# Designing a minibinder against a DUF423 domain-containing protein

The target is a DUF423 domain-containing protein from Bacteroidota.

Target sequence: MIDKKNIYWLIAGIINLFTAVLHTIGGQISLVNPLLGSNLIIQAKAEWMGAWHMVTIILFATSYLLIKNGLGKKENEQTEFVKYIGYLYILFSVPSIVTSVMYNLLAPQWIILLPIGLLAYLGKK

Starting binder sequence: SSPFDLFADLAVDVAKSYDDPDPDLVDFLRAFFDFNGAAADPSDPDRFRRKFSDFGDAFYRFFIDRD

Co-folded model of the target and the binder:
Amino acid sequence: MIDKKNIYWLIAGIINLFTAVLHTIGGQISLVNPLLGSNLIIQAKAEWMGAWHMVTIILFATSYLLIKNGLGKKENEQTEFVKYIGYLYILFSVPSIVTSVMYNLLAPQWIILLPIGLLAYLGKK
Amino acid sequence: SSPFDLFADLAVDVAKSYDDPDPDLVDFLRAFFDFNGAAADPSDPDRFRRKFSDFGDAFYRFFIDRD
């Protein structure tokens, strides 16, 4: 429906875009750069940095899909894909919770990822 | 002026684009971005705890206690 916005998918997309910016800039400064300066072998640094920015690509791509589908295009057949994004984001929060418990600290990714997943889930139908 | 305020305002404007906006959603969005701002500068532990508590309350009201 061209006139029918999905507010939850739009908001999930906005939060996810915020996350993508935070991951790219904040994560580079606070996580990637300290790791690159550590005593790890160069192979590990290269692979970790590559994996970190694969997540960067995923975050920007999912932001686009959430916003596009939240705008309610009649011909858009990606609504099932958005549901799977929601499910995946809920699952992605689990490693962050587990590592927070394992190391007795706040690994904060679930604070951001879980609301995105829940909003995407609420926006189905 | 901060990125946190920019994204918060955008998200809230979207939430208020309906004729009857859900105030629990608006409260959640404000609490969410406020906590993320406090987490980015955790120099004041009392502010961090307060913003986390506010986030938890708003999360509960919107996602759990939806009526």

All structures here are modeled, and the effects on binding are estimates that no experiment has tested.

## Step 1: F4M and A11Y

With F4M and A11Y, predicted affinity is far lower, and the variant cannot be placed reliably. In the template, the best design so far, binder Phe4 rests on target Phe18, while binder Ala11 only grazes target Ile11 and Ile14. Tyrosine may overfill that space, or methionine may replace the ring poorly.

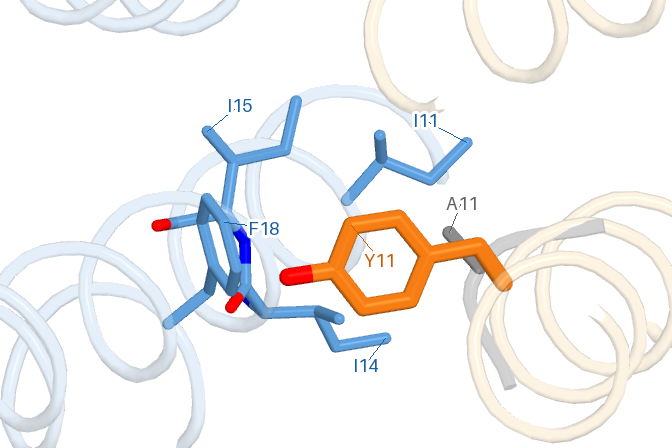
A11Y laid onto the template's pose, with the old side chain gray, the new one orange and target Ile11, Ile14, Ile15 and Phe18 blue. Throughout, dashed lines are the polar contacts of just the one model drawn; the discussion ignores those that don't recur across predictions.

## Step 2: L10V and F63L

L10V and F63L give a much lower predicted affinity and no dependable pose. Binder Leu10 normally meets target Ile14, and binder Phe63 spans target Pro115, Leu118, Leu119 and Leu122. Both replacements remain hydrophobic but may be too small to cover these surfaces.

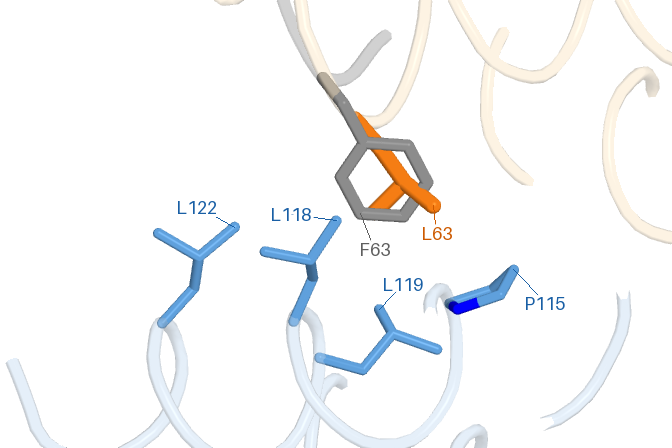
F63L with target Pro115, Leu118, Leu119 and Leu122.

## Step 3: F4Y and L10N

Predicted affinity is far lower with F4Y and L10N, and the binding mode is uncertain. Tyrosine preserves the ring facing target Phe18, whereas asparagine offers target Ile14 a polar amide, the likelier mismatch.

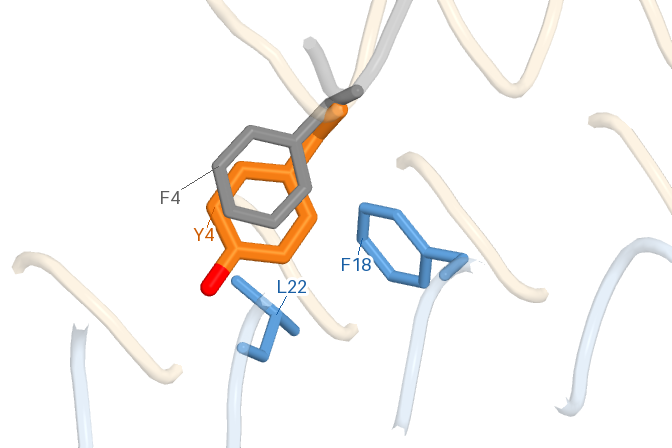
F4Y with target Phe18 and Leu22.

## Step 4: F4Y and F55Y

Pairing F4Y with F55Y yields higher predicted affinity, and this variant becomes the template. Binder Tyr4 retains the contact with target Phe18, which casts suspicion on L10N in step 3. On helix 3, binder Tyr55 keeps its packing against target Ile111 and adds a hydrogen bond to that residue's backbone. The bond may help, although neither mutation is tested alone.

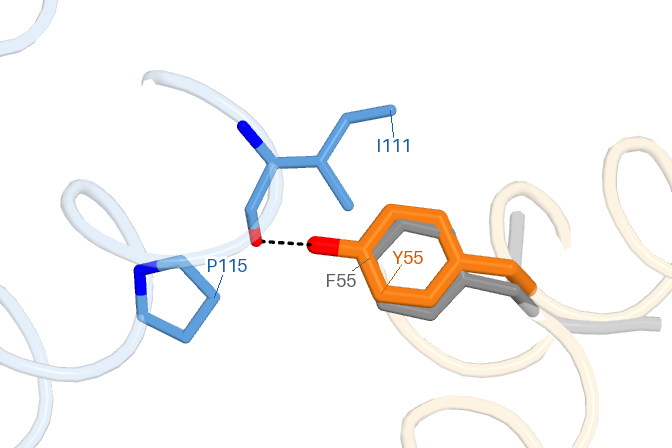
F55Y with target Ile111 and Pro115.

## Step 5: Y18L and F32W

For Y18L with F32W, predicted affinity is much lower, and no convincing complex emerges. The template's loop residue Tyr18 touches target Lys5 and Ile7, while its Phe32, on helix 2, nestles against target Ile15, Phe18 and Ile112. Tryptophan might crowd that site, or leucine might lack the loop tyrosine's reach.

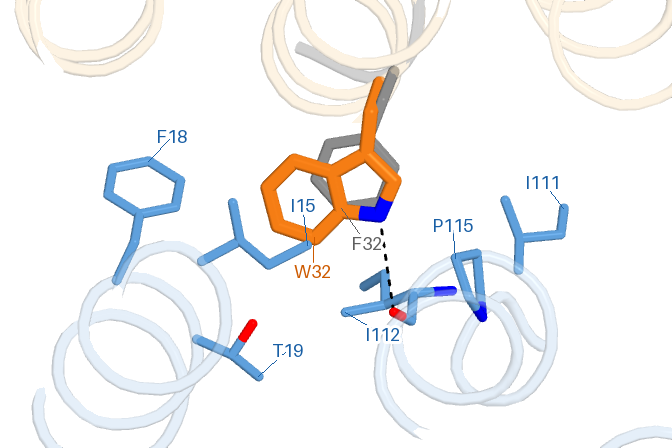
F32W with target Ile15, Phe18, Ile111 and Ile112.

## Step 6: Y4F and V14T

Y4F and V14T leave predicted affinity about the same, so the template stays. Binder Phe4 still meets target Phe18, and binder Thr14, shaped much like valine, still contacts target Leu10, Ile11 and Ile14. Unless the effects cancel, a hydroxyl matters little at either position.

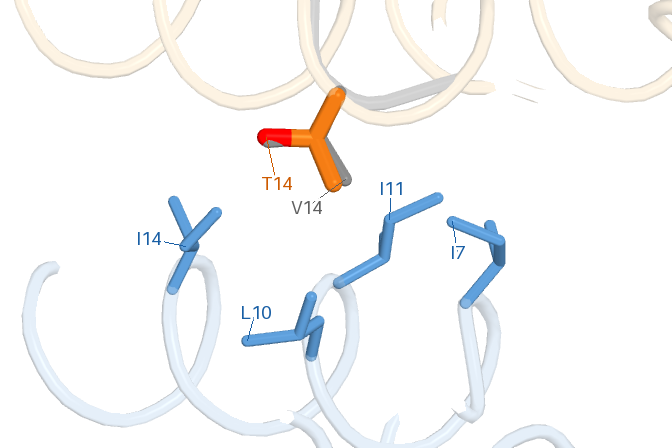
V14T with target Ile7, Leu10, Ile11 and Ile14.

## Step 7: F59Y and F63Y

Predicted affinity is lower after F59Y and F63Y. Binder Tyr63 forms a hydrogen bond to the backbone of target Pro115 but loses target Leu119. Binder Tyr59 keeps target Leu118 while giving up Leu114 and Pro115. The new bond apparently cannot repay the lost packing and the cost of bringing hydroxyls onto a nonpolar surface.

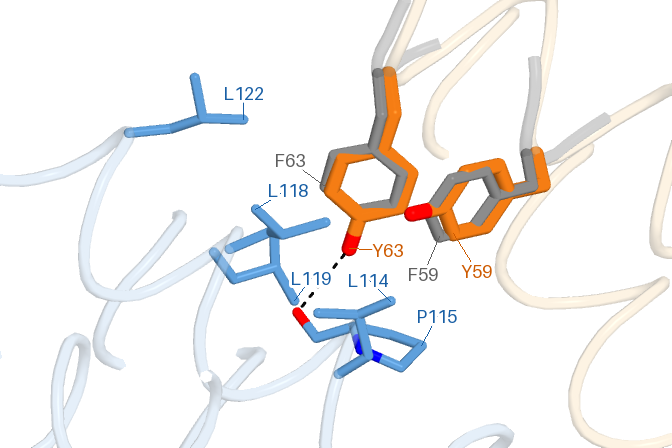
F59Y and F63Y with target Leu114, Pro115, Leu118, Leu119 and Leu122.

## Step 8: F32L and F59Q

The combination of F32L and F59Q has far lower predicted affinity. Binder Leu32 trades target Phe18 and Ile112 for Ile111 and Pro115, and polar Gln59 only brushes target Leu114 and Leu118. Binder Phe52 and Tyr55 also lose their packing on target Ile111, suggesting that the replaced rings support their neighbors.

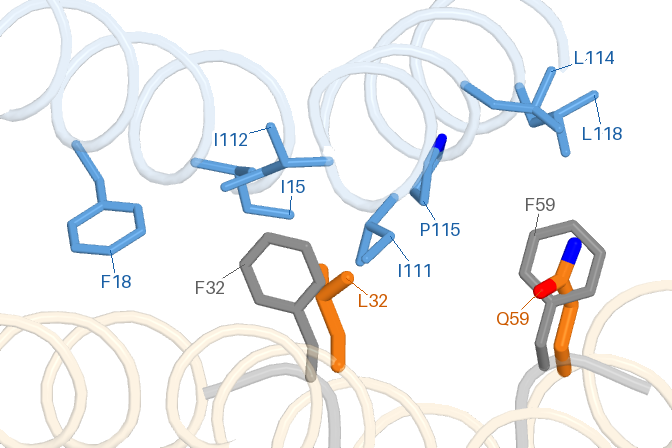
F32L and F59Q with target Ile15, Phe18, Ile111, Ile112, Leu114, Pro115 and Leu118.

## Step 9: F62I and F63S

F62I and F63S bring a much lower predicted affinity, without a trustworthy pose. In the template, Phe62 links target Tyr8 to Leu119 and Leu122, beside the patch covered by binder Phe63. Isoleucine and especially serine probably leave this hydrophobic surface underfilled.

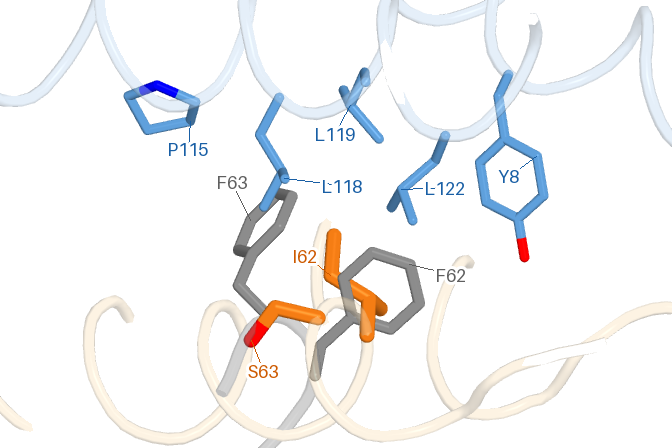
F62I and F63S with target Tyr8, Pro115, Leu118, Leu119 and Leu122.

## Step 10: P3I and A11T

With P3I and A11T, predicted affinity is higher, and both mutations enter the template. Binder Ile3 lightly touches target Val21, where proline had no stable contact. Binder Thr11 settles against target Ile11 and Ile14, which alanine only grazed. Nearby, binder Phe7 gains target Ile14, while binder Val14 loses it and binder Leu25 loses target Ile11. Modest extra bulk may improve the fit of helix 1, but the mutations' contributions cannot be separated.

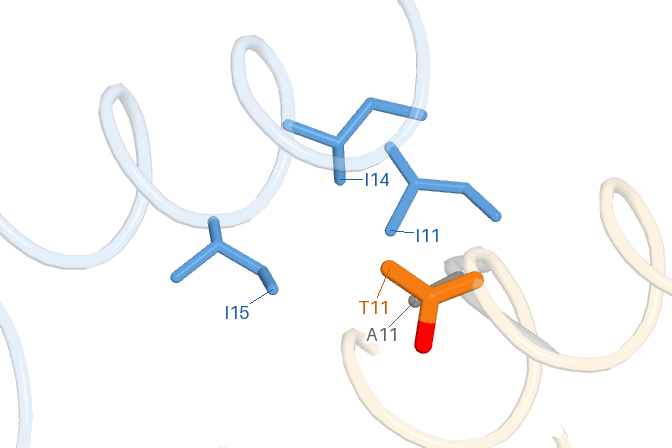
A11T with target Ile11, Ile14 and Ile15.

## Step 11: I3F and Y55F

Predicted affinity is essentially unchanged by I3F and Y55F, and the template is kept. Binder Phe3 reaches target Phe18, Val21 and Leu22. Meanwhile, binder Phe55 stays on target Ile111 without the hydrogen bond, and binder Phe59 loses target Pro115. Gains and losses may balance, or both may be small.

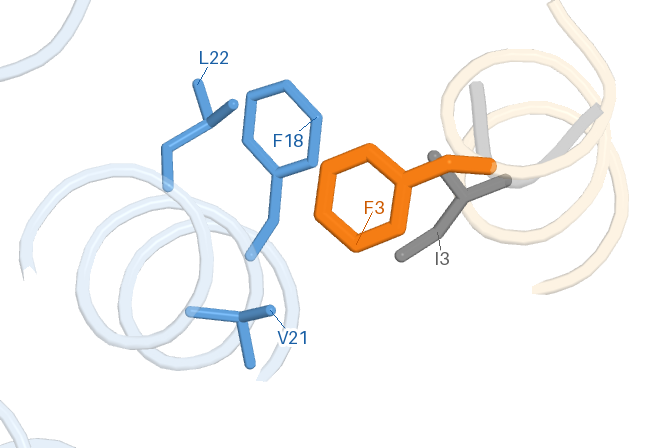
I3F with target Phe18, Val21 and Leu22.

## Step 12: V14F and F33T

V14F with F33T results in far lower predicted affinity. Binder Phe14 adds target Ile14 to valine's contacts, but binder Leu10 and Thr11 lose their packing. Binder Thr33 no longer reaches target Ile15 or Phe18. Despite some new contacts elsewhere, one ring may displace its neighbors while removing the other leaves a gap.

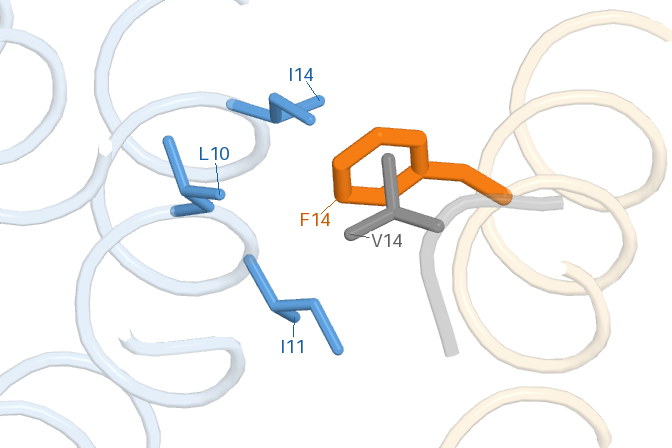
V14F with target Leu10, Ile11 and Ile14.

## Step 13: L25I and L29F

After L25I and L29F, predicted affinity is much lower and the pose is unresolved. On the template's helix 2, Leu25 lies against target Tyr8 and Leu29 against target Ile11. Branching near the backbone or a bulkier ring could spoil this fit.

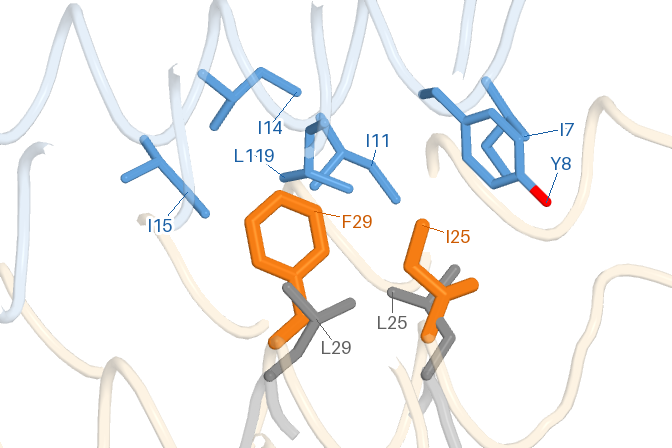
L25I and L29F with target Ile7, Tyr8, Ile11 and Ile14.

## Step 14: L10V and N36K

The L10V and N36K variant has lower predicted affinity. Binder Val10 still meets target Ile14, and binder Lys36, like asparagine, meets target Phe18 and Ile112. Binder Thr11 does lose target Ile11. These contacts explain little, though a charge beside nonpolar residues or valine's shorter reach may be costly.

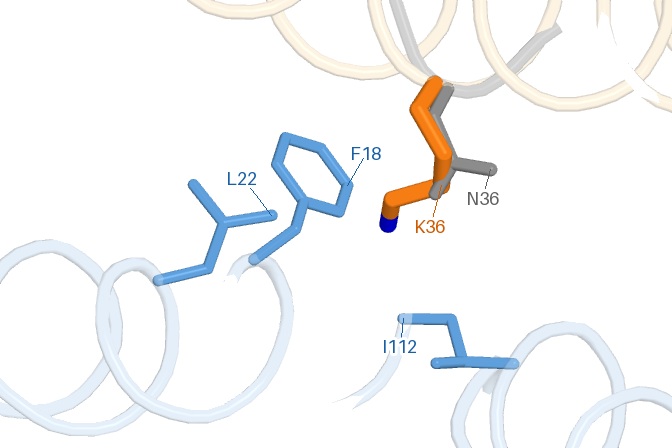
N36K with target Phe18, Leu22 and Ile112.

## Step 15: L29W and R66W

Predicted affinity is far lower for L29W and R66W, with no reliable placement on the target. The template's Leu29 contacts target Ile11, and its loop residue Arg66 leans on target Leu122. As in step 13, a ring at binder position 29 may be too large, though both steps include another mutation.

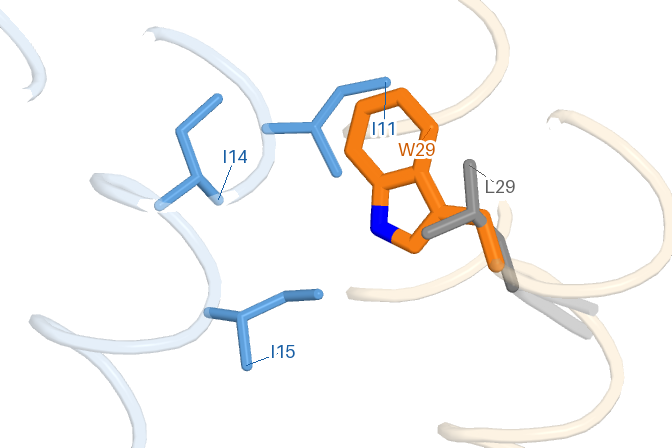
L29W with target Ile11, Ile14 and Ile15.

## Step 16: F7R and F35Y

F7R and F35Y produce a much lower predicted affinity. Binder Tyr35 preserves the contact with target Ile111. Binder Arg7 keeps target Phe18 but loses Ile14, and binder Leu10 and Val14 also shed contacts. A charge on this hydrophobic face of helix 1 seems the likelier cause.

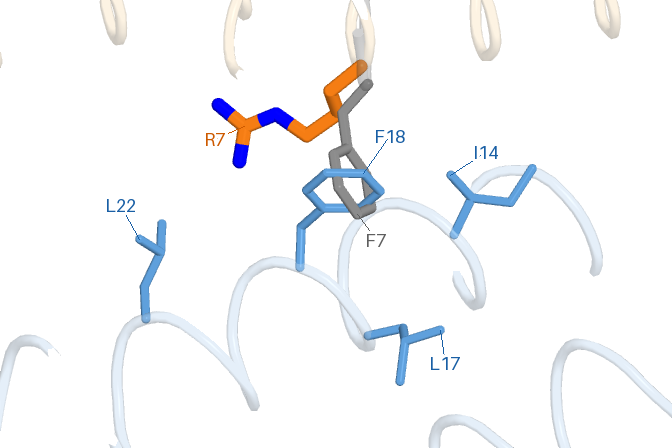
F7R with target Ile14, Leu17, Phe18 and Leu22.

## Step 17: Y55V and R66W

With Y55V and R66W, predicted affinity is lower. Binder Val55, probably too short, loses both the packing and the hydrogen bond at target Ile111. Binder Trp66 leaves target Leu122, and binder Phe59 loses target Leu114. The milder drop here, with R66W shared, suggests that L29W contributes to the outcome of step 15.

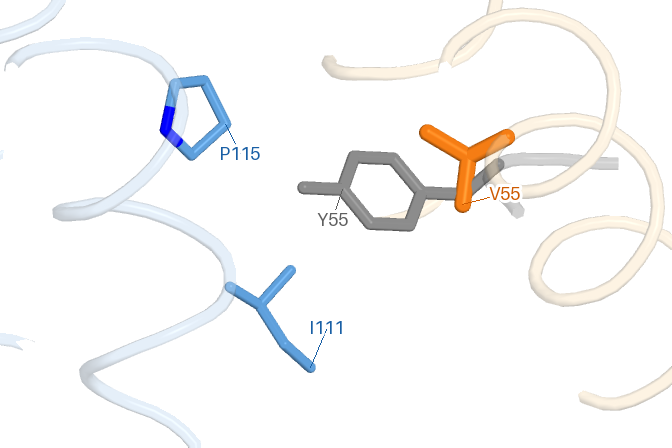
Y55V with target Ile111 and Pro115.

## What the target wants from a binder

The best design is the template from step 10, carrying P3I, F4Y, A11T and F55Y. Its predicted affinity is far higher than the starting binder's, and its interface is modeled with confidence.

Final binder sequence: SSIYDLFADLTVDVAKSYDDPDPDLVDFLRAFFDFNGAAADPSDPDRFRRKFSDYGDAFYRFFIDRD

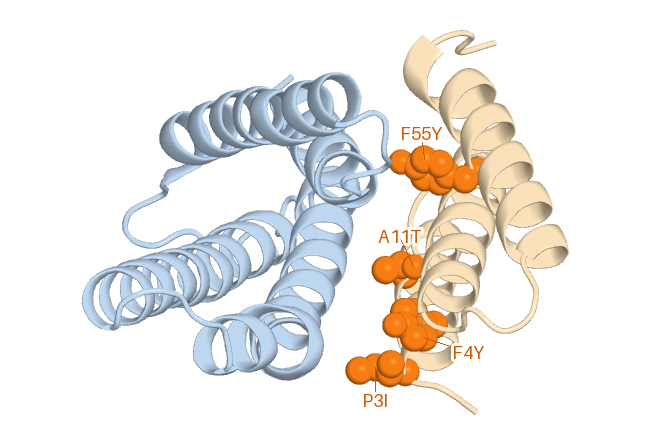
The final complex, with the target pale blue, the binder pale orange and side chains that differ from the start as orange spheres.

The predictions favor closely fitted, mostly hydrophobic side chains against the target's nonpolar helices, although paired mutations make each preference tentative. Binder helix 1 covers target Ile11, Ile14 and Phe18, best with an aromatic ring at position 4, Phe7, Leu10, Thr11, and valine or threonine at 14. On binder helix 2, the models prefer Leu25 and Leu29 against target Tyr8 and Ile11, and Phe32 and Phe33 against target Ile15 and Phe18.

On binder helix 3, they favor a ring at position 55, where tyrosine can also bond to the backbone of target Ile111. Binder Phe59, Phe62 and Phe63 cover the target's surface from Leu114 to Leu122.

The predictions argue against shrinking the phenylalanines at binder positions 32, 33, 59, 62 and 63, placing rings at 11, 14 or 29, enlarging 32, or adding charge at 7 or 36. A new hydrogen bond appears worthwhile only when the surrounding packing survives.